Mutating a nanobody against the flagellar protein FliT

The surface of the bacterial protein FliT that this nanobody covered was formed mainly by two helices. One, near the N-terminus, offered small alanines among larger hydrophobic side chains, with a lysine, an aspartate and a glutamine along the way. The other presented a leucine beside charged and polar residues. All structures and outcomes described here were computed by a model, and none was tested in the laboratory.

The FliT target sequence: MASGAKLLALYDAILAISQQMREHAQADEWDALVDKELERRQLVAALRTELEIAPSPLNPAEQTQSETTIKAILSLDEETRKLAERWMGELGEKLGSIKTSRRLQNTYLAP

The starting binder, a 113-residue nanobody (VHH): QVQLQESGGGLVQAGGSLRLSCAASGNTFRILVMGWYRQAPGKEREFVAAITFNGKTYYADSVKGRFTISRDNAKNTVYLQMNSLKPEDTAVYYCASIDLGYWGQGTQVTVSS

Structure prediction before any mutation:
Amino acid sequence: MASGAKLLALYDAILAISQQMREHAQADEWDALVDKELERRQLVAALRTELEIAPSPLNPAEQTQSETTIKAILSLDEETRKLAERWMGELGEKLGSIKTSRRLQNTYLAP
Amino acid sequence: QVQLQESGGGLVQAGGSLRLSCAASGNTFRILVMGWYRQAPGKEREFVAAITFNGKTYYADSVKGRFTISRDNAKNTVYLQMNSLKPEDTAVYYCASIDLGYWGQGTQVTVSS
């Protein structure tokens, strides 16, 4: 069976992983976020395969449910992306400060 | 690689119950969506039930209210409790990793009238 239930299970698993990714981003747990993204890619690959080989019609209730789930995933992705971009910007500022500190140490404060 | 091994099949009278188990083994790989399928003689394999890693469950209409899928993450095991069995539930039942595409070898369930 290429069934609506199988597709909904995959969509819901992706949603749950996306929620965990947002939580990791909020807690500055970036290695854990990357691990979750790998799990999400596994689910997306399975979903893509189901949709490409034998697309099956979702009934109207399942279609509405999948659309709601997809919207939630996209909203979570946008929030997670913004948090990651902010962290990457802050990291770039810290690396700049480290370079300045080394120049001061090597030039001004050298023994 | 993940290996899936089913157990718990057998012969049961109509109205009876069986509990199937599916043990997953392999390296530290996490299976995110597990499911059960079945195939009666001369028919195509059909979806029975699925469960996500976070416990959400899905059922084919033909088994809703009679079958319950559950999982034990500590043992990497998924269960299918089958109640109120009917002769049309007779099939080879397969455990599957829906997200990874691995299949077990199947266990026979036969429901006599």
């Amino acid at each position: 069976m290429a069934s609506g239930a199988k597709l909904l299970a995959l969509y819901d698993a992706i949603l749950a992983i996306s929620q965990q990714m947002r939580e990791h981003a909020q807690a500055d747990e970036w290695d854990a976020l990357v691990d979750k993204e790998l799990e999400r890619r596994q689910l997306v690959a399975a979903l893509r395969t189901e949709l490409e080989i034998a697309p099956s019609p979702l009934n109207p209730a399942e279609q509405t449910q999948s659309e709601t789930t997809i919207k939630a995933i996209l909203s979570l992705d946008e929030e997670t992306r913004k948090l990651a971009e902010r962290w990457m910007g802050e990291l770039g500022e810290k690396l700049g400060s480290i370079k300045t500190s080394r120049r001061l140490q090597n030039t001004y404060l050298a023994p | 690689q993940v290996q899936l091994q089913e157990s718990g099949g057998g012969l049961v009278q109509a109205g009876g119950s069986l509990r199937l188990s599916c043990a997953a083994s392999g390296n530290t790989f996490r299976i995110l969506v597990m499911g059960w399928y079945r195939q009666a003689p001369g028919k195509e394999r059909e979806f029975v039930a699925a469960i996500t890693f976070n416990g959400k469950t899905y059922y084919a209409d033909s088994v809703k209210g009679r079958f319950t899928i559950s999982r034990d993450n500590a043992k990497n095991t998924v269960y299918l409790q089958m109640n109120s069995l009917k002769p049309e539930d007779t099939a080879v039942y397969y455990c599957a990793s829906i997200d990874l595409g691995y299949w077990g070898q199947g266990t026979q369930v036969t429901v006599s009238s």

Residues are numbered sequentially along each chain, without an antibody numbering scheme. In the starting model, the binder's CDR2 loop lay along the first helix, where T52, F53, K56 and Y58 covered the target from L8 to Q20. Binder framework residues Y37 and F47 met target K6 and A5. From CDR1, F29, R30 and L32 reached the second helix, between target K36 and L43. CDR3 spanned both helices, with I98 against target K6 and L10, and D99 and L100 at target Q42.

Each design was made from the best one so far, called the parent, and compared with it. The starting binder was the first parent.

1. The mutation D to A at position 99, in CDR3, made predicted affinity fall sharply. The binder's aspartate had formed a hydrogen bond with target Q42 and rested against L43. With alanine, the model could not place the binder reliably. A methyl group cannot accept a hydrogen bond, so the loss of that polar link was a plausible cause. The parent was kept.

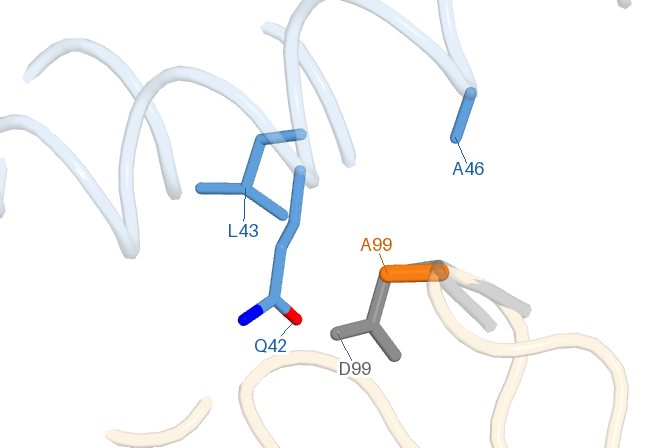
D to A at position 99 near target Q42, L43 and A46, with the old side chain in gray, the new one in orange and target residues in blue. Only one of the repeated predictions is pictured each time, with dashes for its possible hydrogen bonds; the discussion ignores those that don't recur across predictions.

2. With Y to F at position 59, in CDR2, computed binding was essentially unchanged. Neither ring made lasting contact with FliT, which probably explained why removing the hydroxyl mattered so little. Elsewhere, binder Y37 gained a close contact with target K6, to no evident benefit. The mutation was not carried forward.

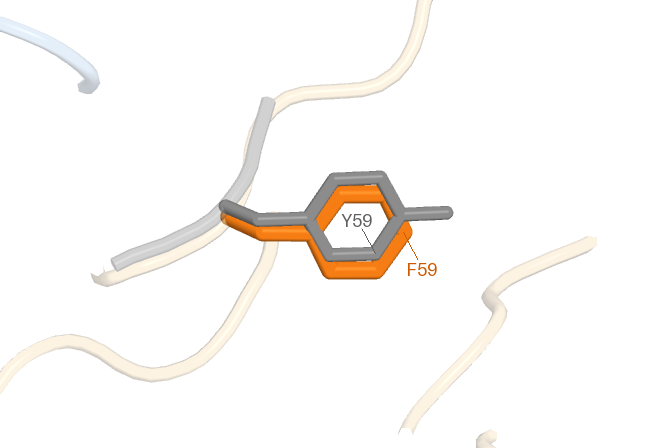
Y to F at position 59, with no target residue near enough to be drawn.

3. Changing R to F at position 30, in CDR1, sent computed binding far down. The arginine had formed a salt bridge with target E39 and a backbone hydrogen bond with Q42, while lying near the like charge of K36. The variant had no dependable binding geometry. An uncharged ring was presumably a poor match for this polar patch, and R30 stayed.

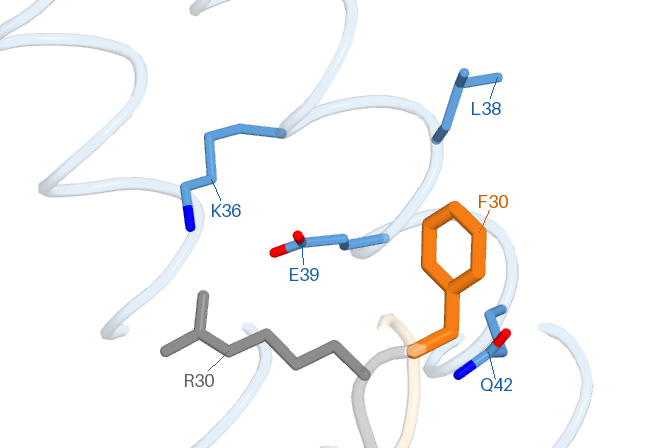
R to F at position 30 beside target K36, L38, E39 and Q42.

4. Predicted affinity fell steeply with F to M at position 53, in CDR2. The phenylalanine had lain across target A13, A16, I17 and Q20, where the short alanines left room for a flat ring to approach the helix. Methionine is also hydrophobic, but it is slimmer and more flexible, and the model found no convincing placement for this binder. Shape seemed to matter as well as hydrophobicity. The design was dropped.

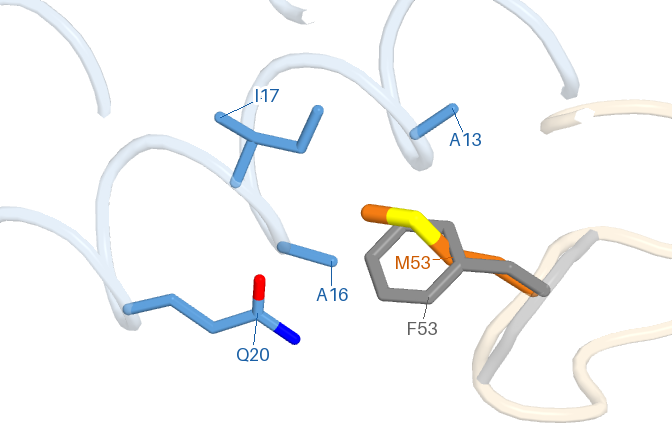
F to M at position 53 with target A13, A16, I17 and Q20.

5. This design combined F to M at position 53 with L to K at position 100, and computed binding went down by a wide margin. The parent's F53 had covered the first helix, and its L100, in CDR3, had leaned against target Q42. The variant's position on FliT was uncertain. Since the methionine alone had caused a large loss, the result showed only that the lysine did not rescue it. Neither mutation was kept.

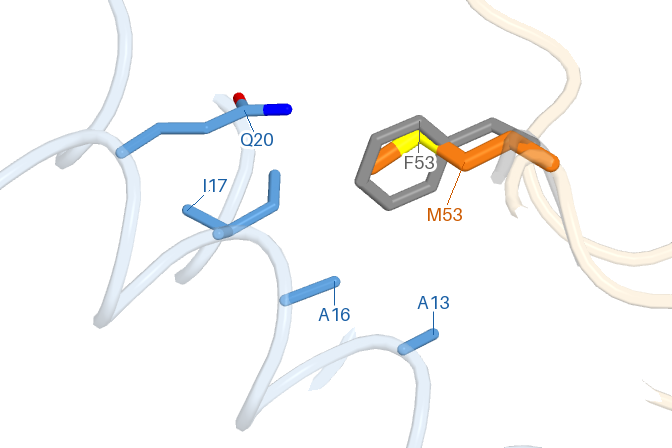
F to M at position 53, from the double mutant, with target A13, A16, I17 and Q20.

6. After K to N at position 56, in CDR2, predicted affinity rose. The lysine had touched target D12 and formed a salt bridge with it, whereas the asparagine kept the contact and made a hydrogen bond. Binder F47 also gained contact with target K6, and binder R30 no longer sat close to target K36. An exposed salt bridge is often worth little, because both charges are well solvated and a long side chain must be held still. The shorter amide may have met D12 at less cost. This design became the parent.

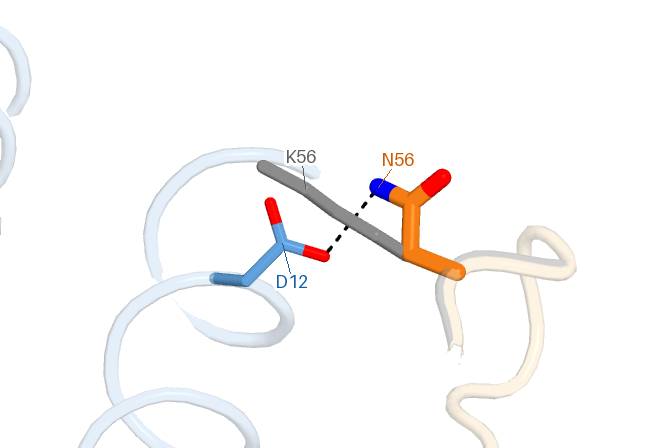
K to N at position 56 next to target D12.

7. The mutation R to Q at position 30 brought computed binding down. In this parent, the arginine's only steady contact was its backbone hydrogen bond to target Q42, and glutamine preserved it. The contacts therefore did not explain the loss, although the positive charge may have offered a looser attraction to nearby target E39. The parent was unchanged.

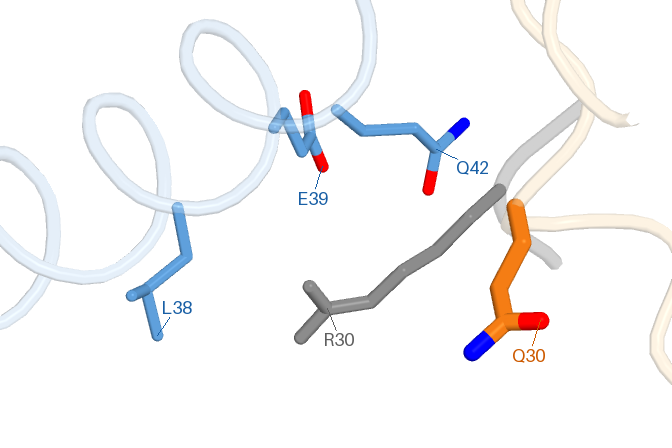
R to Q at position 30 near target L38, E39 and Q42.

8. Two mutations came together, F to K at position 29 in CDR1 and T to A at position 57 in CDR2, and computed binding went up. Binder F29 had touched target Q42 in the starting model, but neither position had a stable contact with FliT in the parent or the variant. The contacts gave no reason for the gain, and neither mutation could be credited alone. Both passed into the new parent.

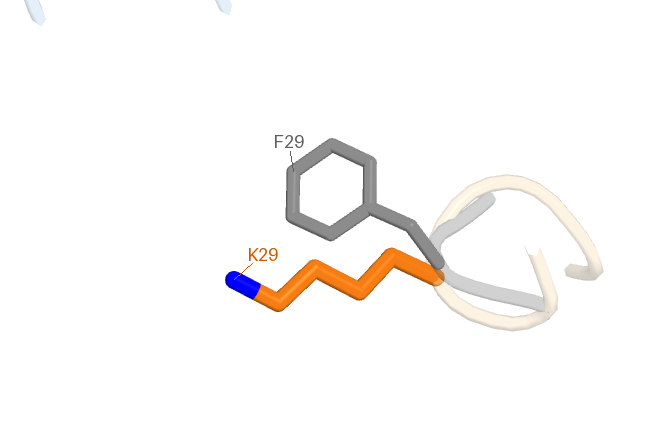
F to K at position 29, with no target residue within drawing range.

9. Replacing I with F at position 98, in CDR3, raised predicted affinity. The isoleucine had touched target K6 and L10, while the phenylalanine lay against K6 alone. Binder T52 also lost contact with target A13, and binder D99 with target L43. The gain thus came without any new partner, perhaps because a flat ring fitted well against the hydrocarbon stem of the lysine. This design took over as the parent.

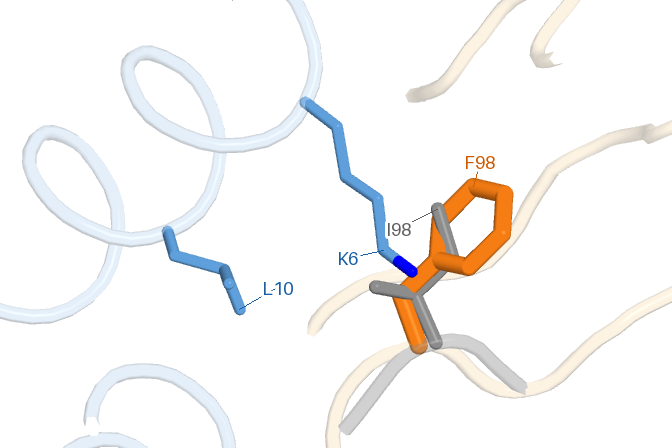
I to F at position 98 with target K6 and L10.

10. With K to F at position 29 and R to N at position 30, predicted affinity fell. Position 29 went from grazing target Q42 to grazing E39. At position 30, asparagine kept the backbone hydrogen bond to Q42 but lost the salt bridge that arginine made with E39 in this parent, along with its closeness to target K36. The missing salt bridge was a reasonable suspect, though the effects of the two mutations could not be separated. Both were discarded.

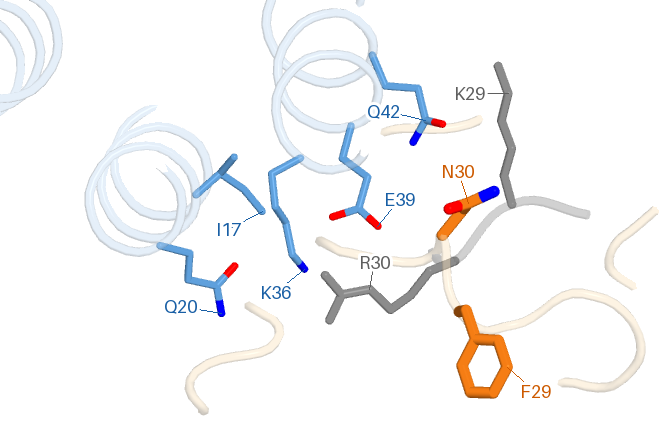
R to N at position 30 and K to F at position 29, with target I17, Q20, K36, E39 and Q42.

11. Pairing Y to I at position 58 with F to W at position 98 drove computed binding far down. The parent's Y58, in CDR2, had covered target A5, L8, A9 and D12 and donated a hydrogen bond to D12, while F98 lay against target K6. The variant bound in a different pose. Its I58 met target I70 and K71, and its W98 met V44, I73, L74 and D77, with a hydrogen bond to D77. The original fit had apparently been disrupted, by either mutation or both, and the new contacts did not make up for it. The parent stayed.

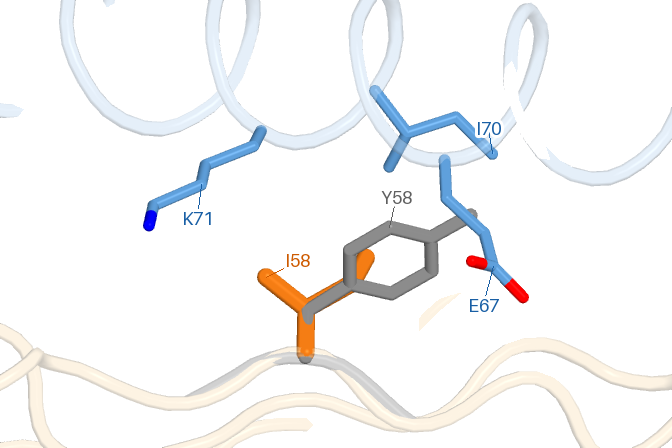
Y to I at position 58 with target E67, I70 and K71, the parent being overlaid on the variant's pose.

12. The mutation D to A at position 99 was tried on the current parent, and predicted affinity fell, though less than in design 1. This time the model could place the binder. Alanine touched target Q42 and L43 but lacked the aspartate's hydrogen bond to Q42. Binder Y37 gained contact with target K6, and binder R30 was no longer near target K36. The mutations accumulated since the start may have cushioned the loss, but D99 was still preferred and was retained.

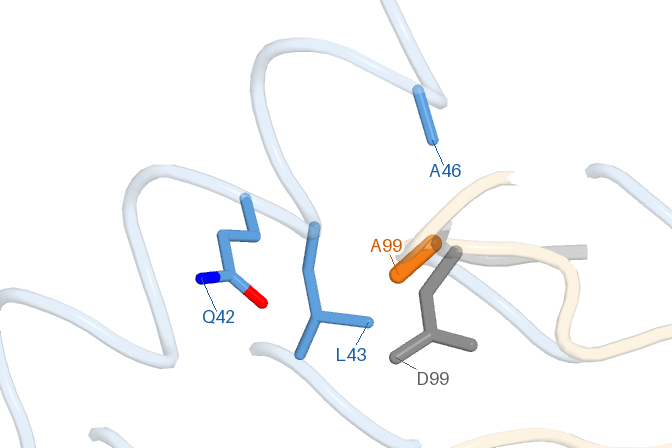
D to A at position 99 alongside target Q42, L43 and A46.

13. Computed binding dropped a long way with F to R at position 53. The arginine left the ring's patch of target A13, A16, I17 and Q20 and reached the second helix, forming a salt bridge with E39 near the like charge of K36. Binder T52 lost contact with target A9, and binder R30 ceased to lie near K36. The new salt bridge seemed poor compensation for uncovering a largely nonpolar patch. F53 remained.

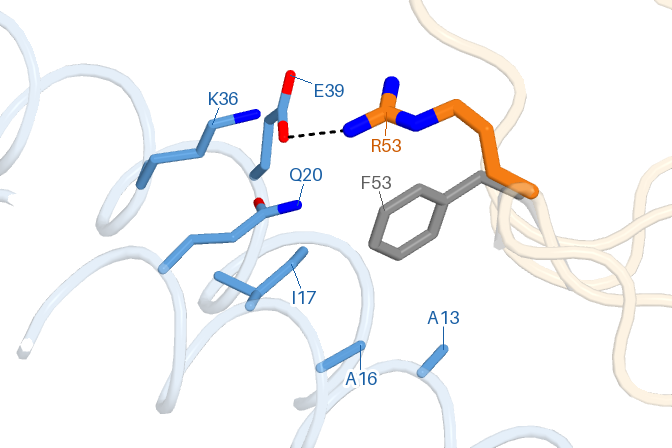
F to R at position 53 among target A13, A16, I17, Q20, K36 and E39.

14. A large fall in predicted affinity followed Y to G at position 58. Glycine removed both the ring that covered target A5, L8, A9 and D12 and the hydroxyl that bonded to D12, and it may also have loosened the backbone. The model gave no trustworthy arrangement of the complex. This single mutation showed the importance of Y58 more directly than design 11 had, and it was not kept.

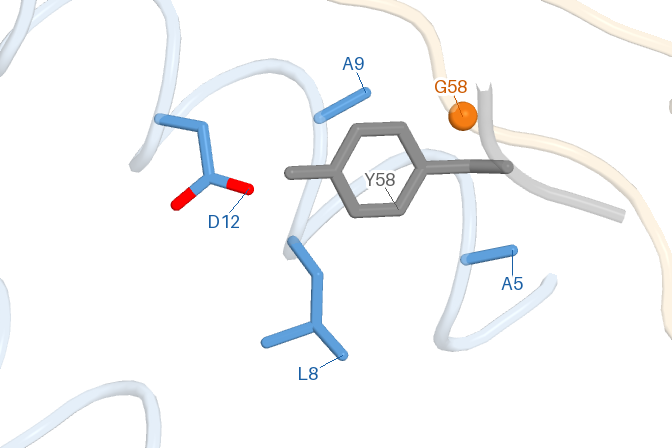
Y to G at position 58 with target A5, L8, A9 and D12.

15. When R to Q at position 30 was made in the current parent, computed binding went down. Here the arginine had both the salt bridge to target E39 and the backbone hydrogen bond to Q42, despite the nearby K36. Glutamine held no persistent contact with FliT, although binder D99 regained contact with target L43. Every replacement at position 30 had removed the positive charge, which suggested that attraction to E39 outweighed repulsion from K36. The arginine stayed.

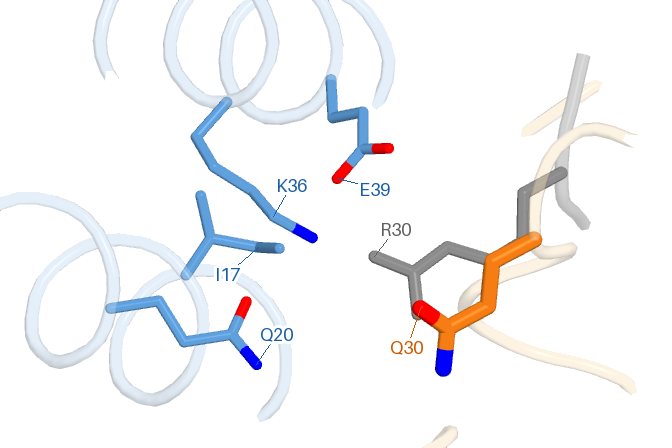
R to Q at position 30 with target I17, Q20, K36 and E39.

16. Changing N to E at position 56 lowered predicted affinity. Glutamate still touched target D12 but lost the asparagine's hydrogen bond. Elsewhere, binder D99 gained contact with target L43, and binder R30 lost its proximity to target K36. A charged carboxylate has no hydrogen to donate and repels another carboxylate, which probably accounted for the result. N56 was retained.

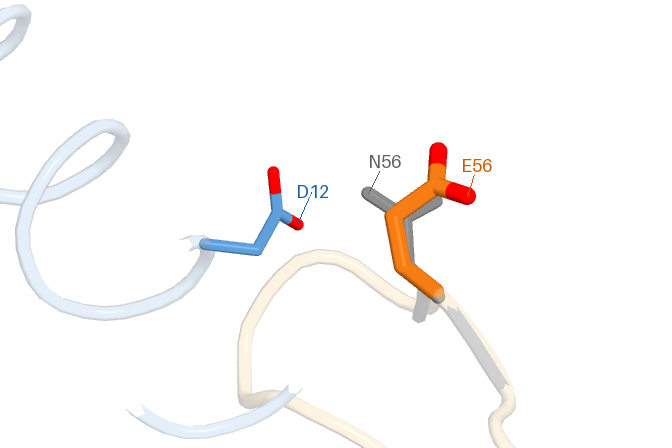
N to E at position 56 beside target D12.

17. With D to L at position 99, predicted affinity fell heavily. Like alanine, leucine could not reproduce the aspartate's hydrogen bond to target Q42, and the model could not settle on a placement for the binder. The loss exceeded that from alanine in the same parent, so the extra bulk may have been hard to accommodate, even with hydrophobic target residues nearby. The parent was kept.

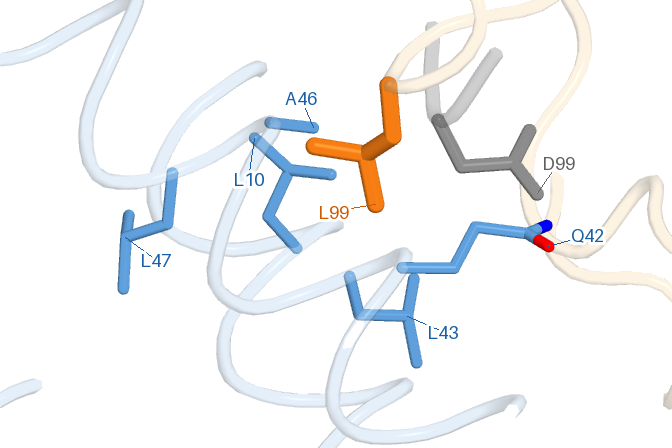
D to L at position 99, overlaid on the parent's pose, with target L10, Q42, L43, A46 and L47.

18. The mutation F to Y at position 53 sent computed binding sharply down. Tyrosine kept contact with target A16, I17 and Q20 and added a hydrogen bond to Q20, but it lost A13. Binder L32 gained contact with target I17, and binder D99 with target L43. These changes did not readily explain so large a loss, although the hydroxyl may have pushed the ring out of a close fit over A13. The design was set aside.

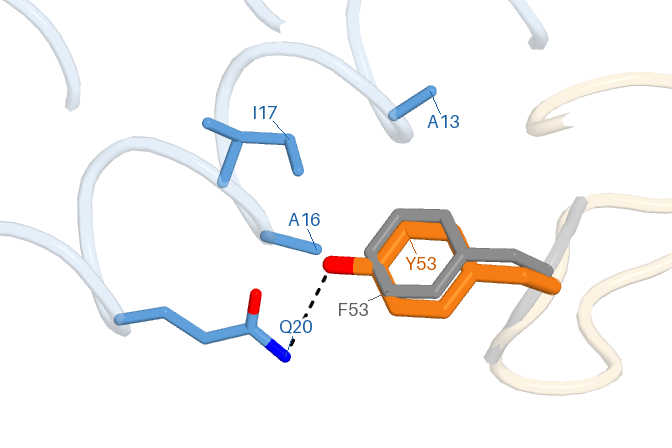
F to Y at position 53 with target A13, A16, I17 and Q20.

19. For V to F at position 33, in CDR1, predicted affinity fell a long way. The valine had sat against target L10, between binder L32 and the rest of the interface on the first helix. With phenylalanine, no reliable model of the complex emerged. The much larger ring probably had no room in a space that valine already filled, and the mutation was not adopted.

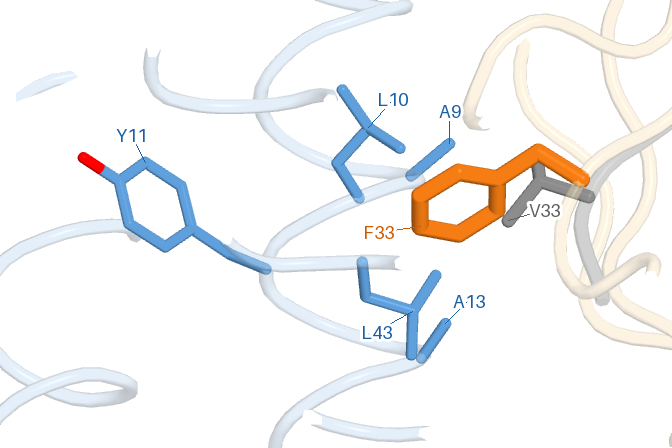
V to F at position 33, overlaid on the parent's pose, with target A9, L10, Y11, A13 and L43.

The best binder overall was design 9. It carried F to K at position 29, K to N at position 56, T to A at position 57 and I to F at position 98. Its predicted affinity was far above that of the starting binder, and the model was moderately confident of its interface.

The final binder sequence: QVQLQESGGGLVQAGGSLRLSCAASGNTKRILVMGWYRQAPGKEREFVAAITFNGNAYYADSVKGRFTISRDNAKNTVYLQMNSLKPEDTAVYYCASFDLGYWGQGTQVTVSS

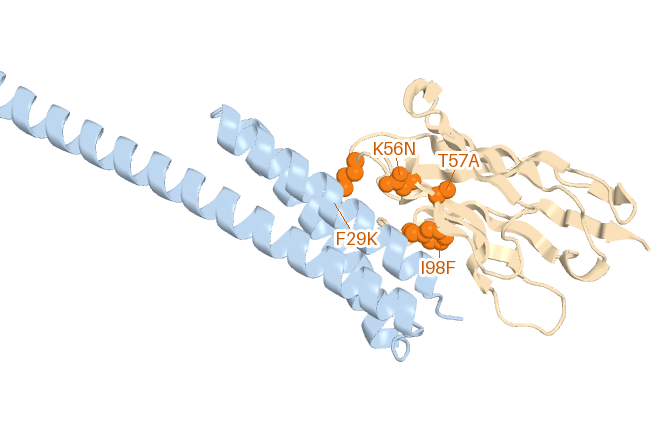
The whole final complex, with FliT in pale blue, the nanobody in pale orange and the side chains that differ from the start as orange spheres.

Along the first helix of FliT, the predictions favored closely fitted aromatic rings. Binder position 53 needed phenylalanine over target A13, A16, I17 and Q20, where methionine, arginine and even tyrosine were costly. Position 58 favored tyrosine, which covered target A5, L8 and A9 and bonded to D12. At position 98, phenylalanine against target K6 did better than isoleucine, whereas position 33, against target L10, favored the compact valine over a ring.

At the polar sites, the predictions favored a neutral hydrogen-bond donor at binder position 56 for target D12, arginine at position 30 for target E39, and aspartate at position 99 for target Q42. Binder L32, Y37, F47, T52 and L100 also lined the interface, but none was mutated alone, and K29 and A57 were supported only as a pair. The changes to avoid, by these predictions, were reshaping the ring at 53, removing the one at 58, adding bulk at 33, placing an acid opposite target D12, and trading the charges at 30 or 99 for neutral side chains.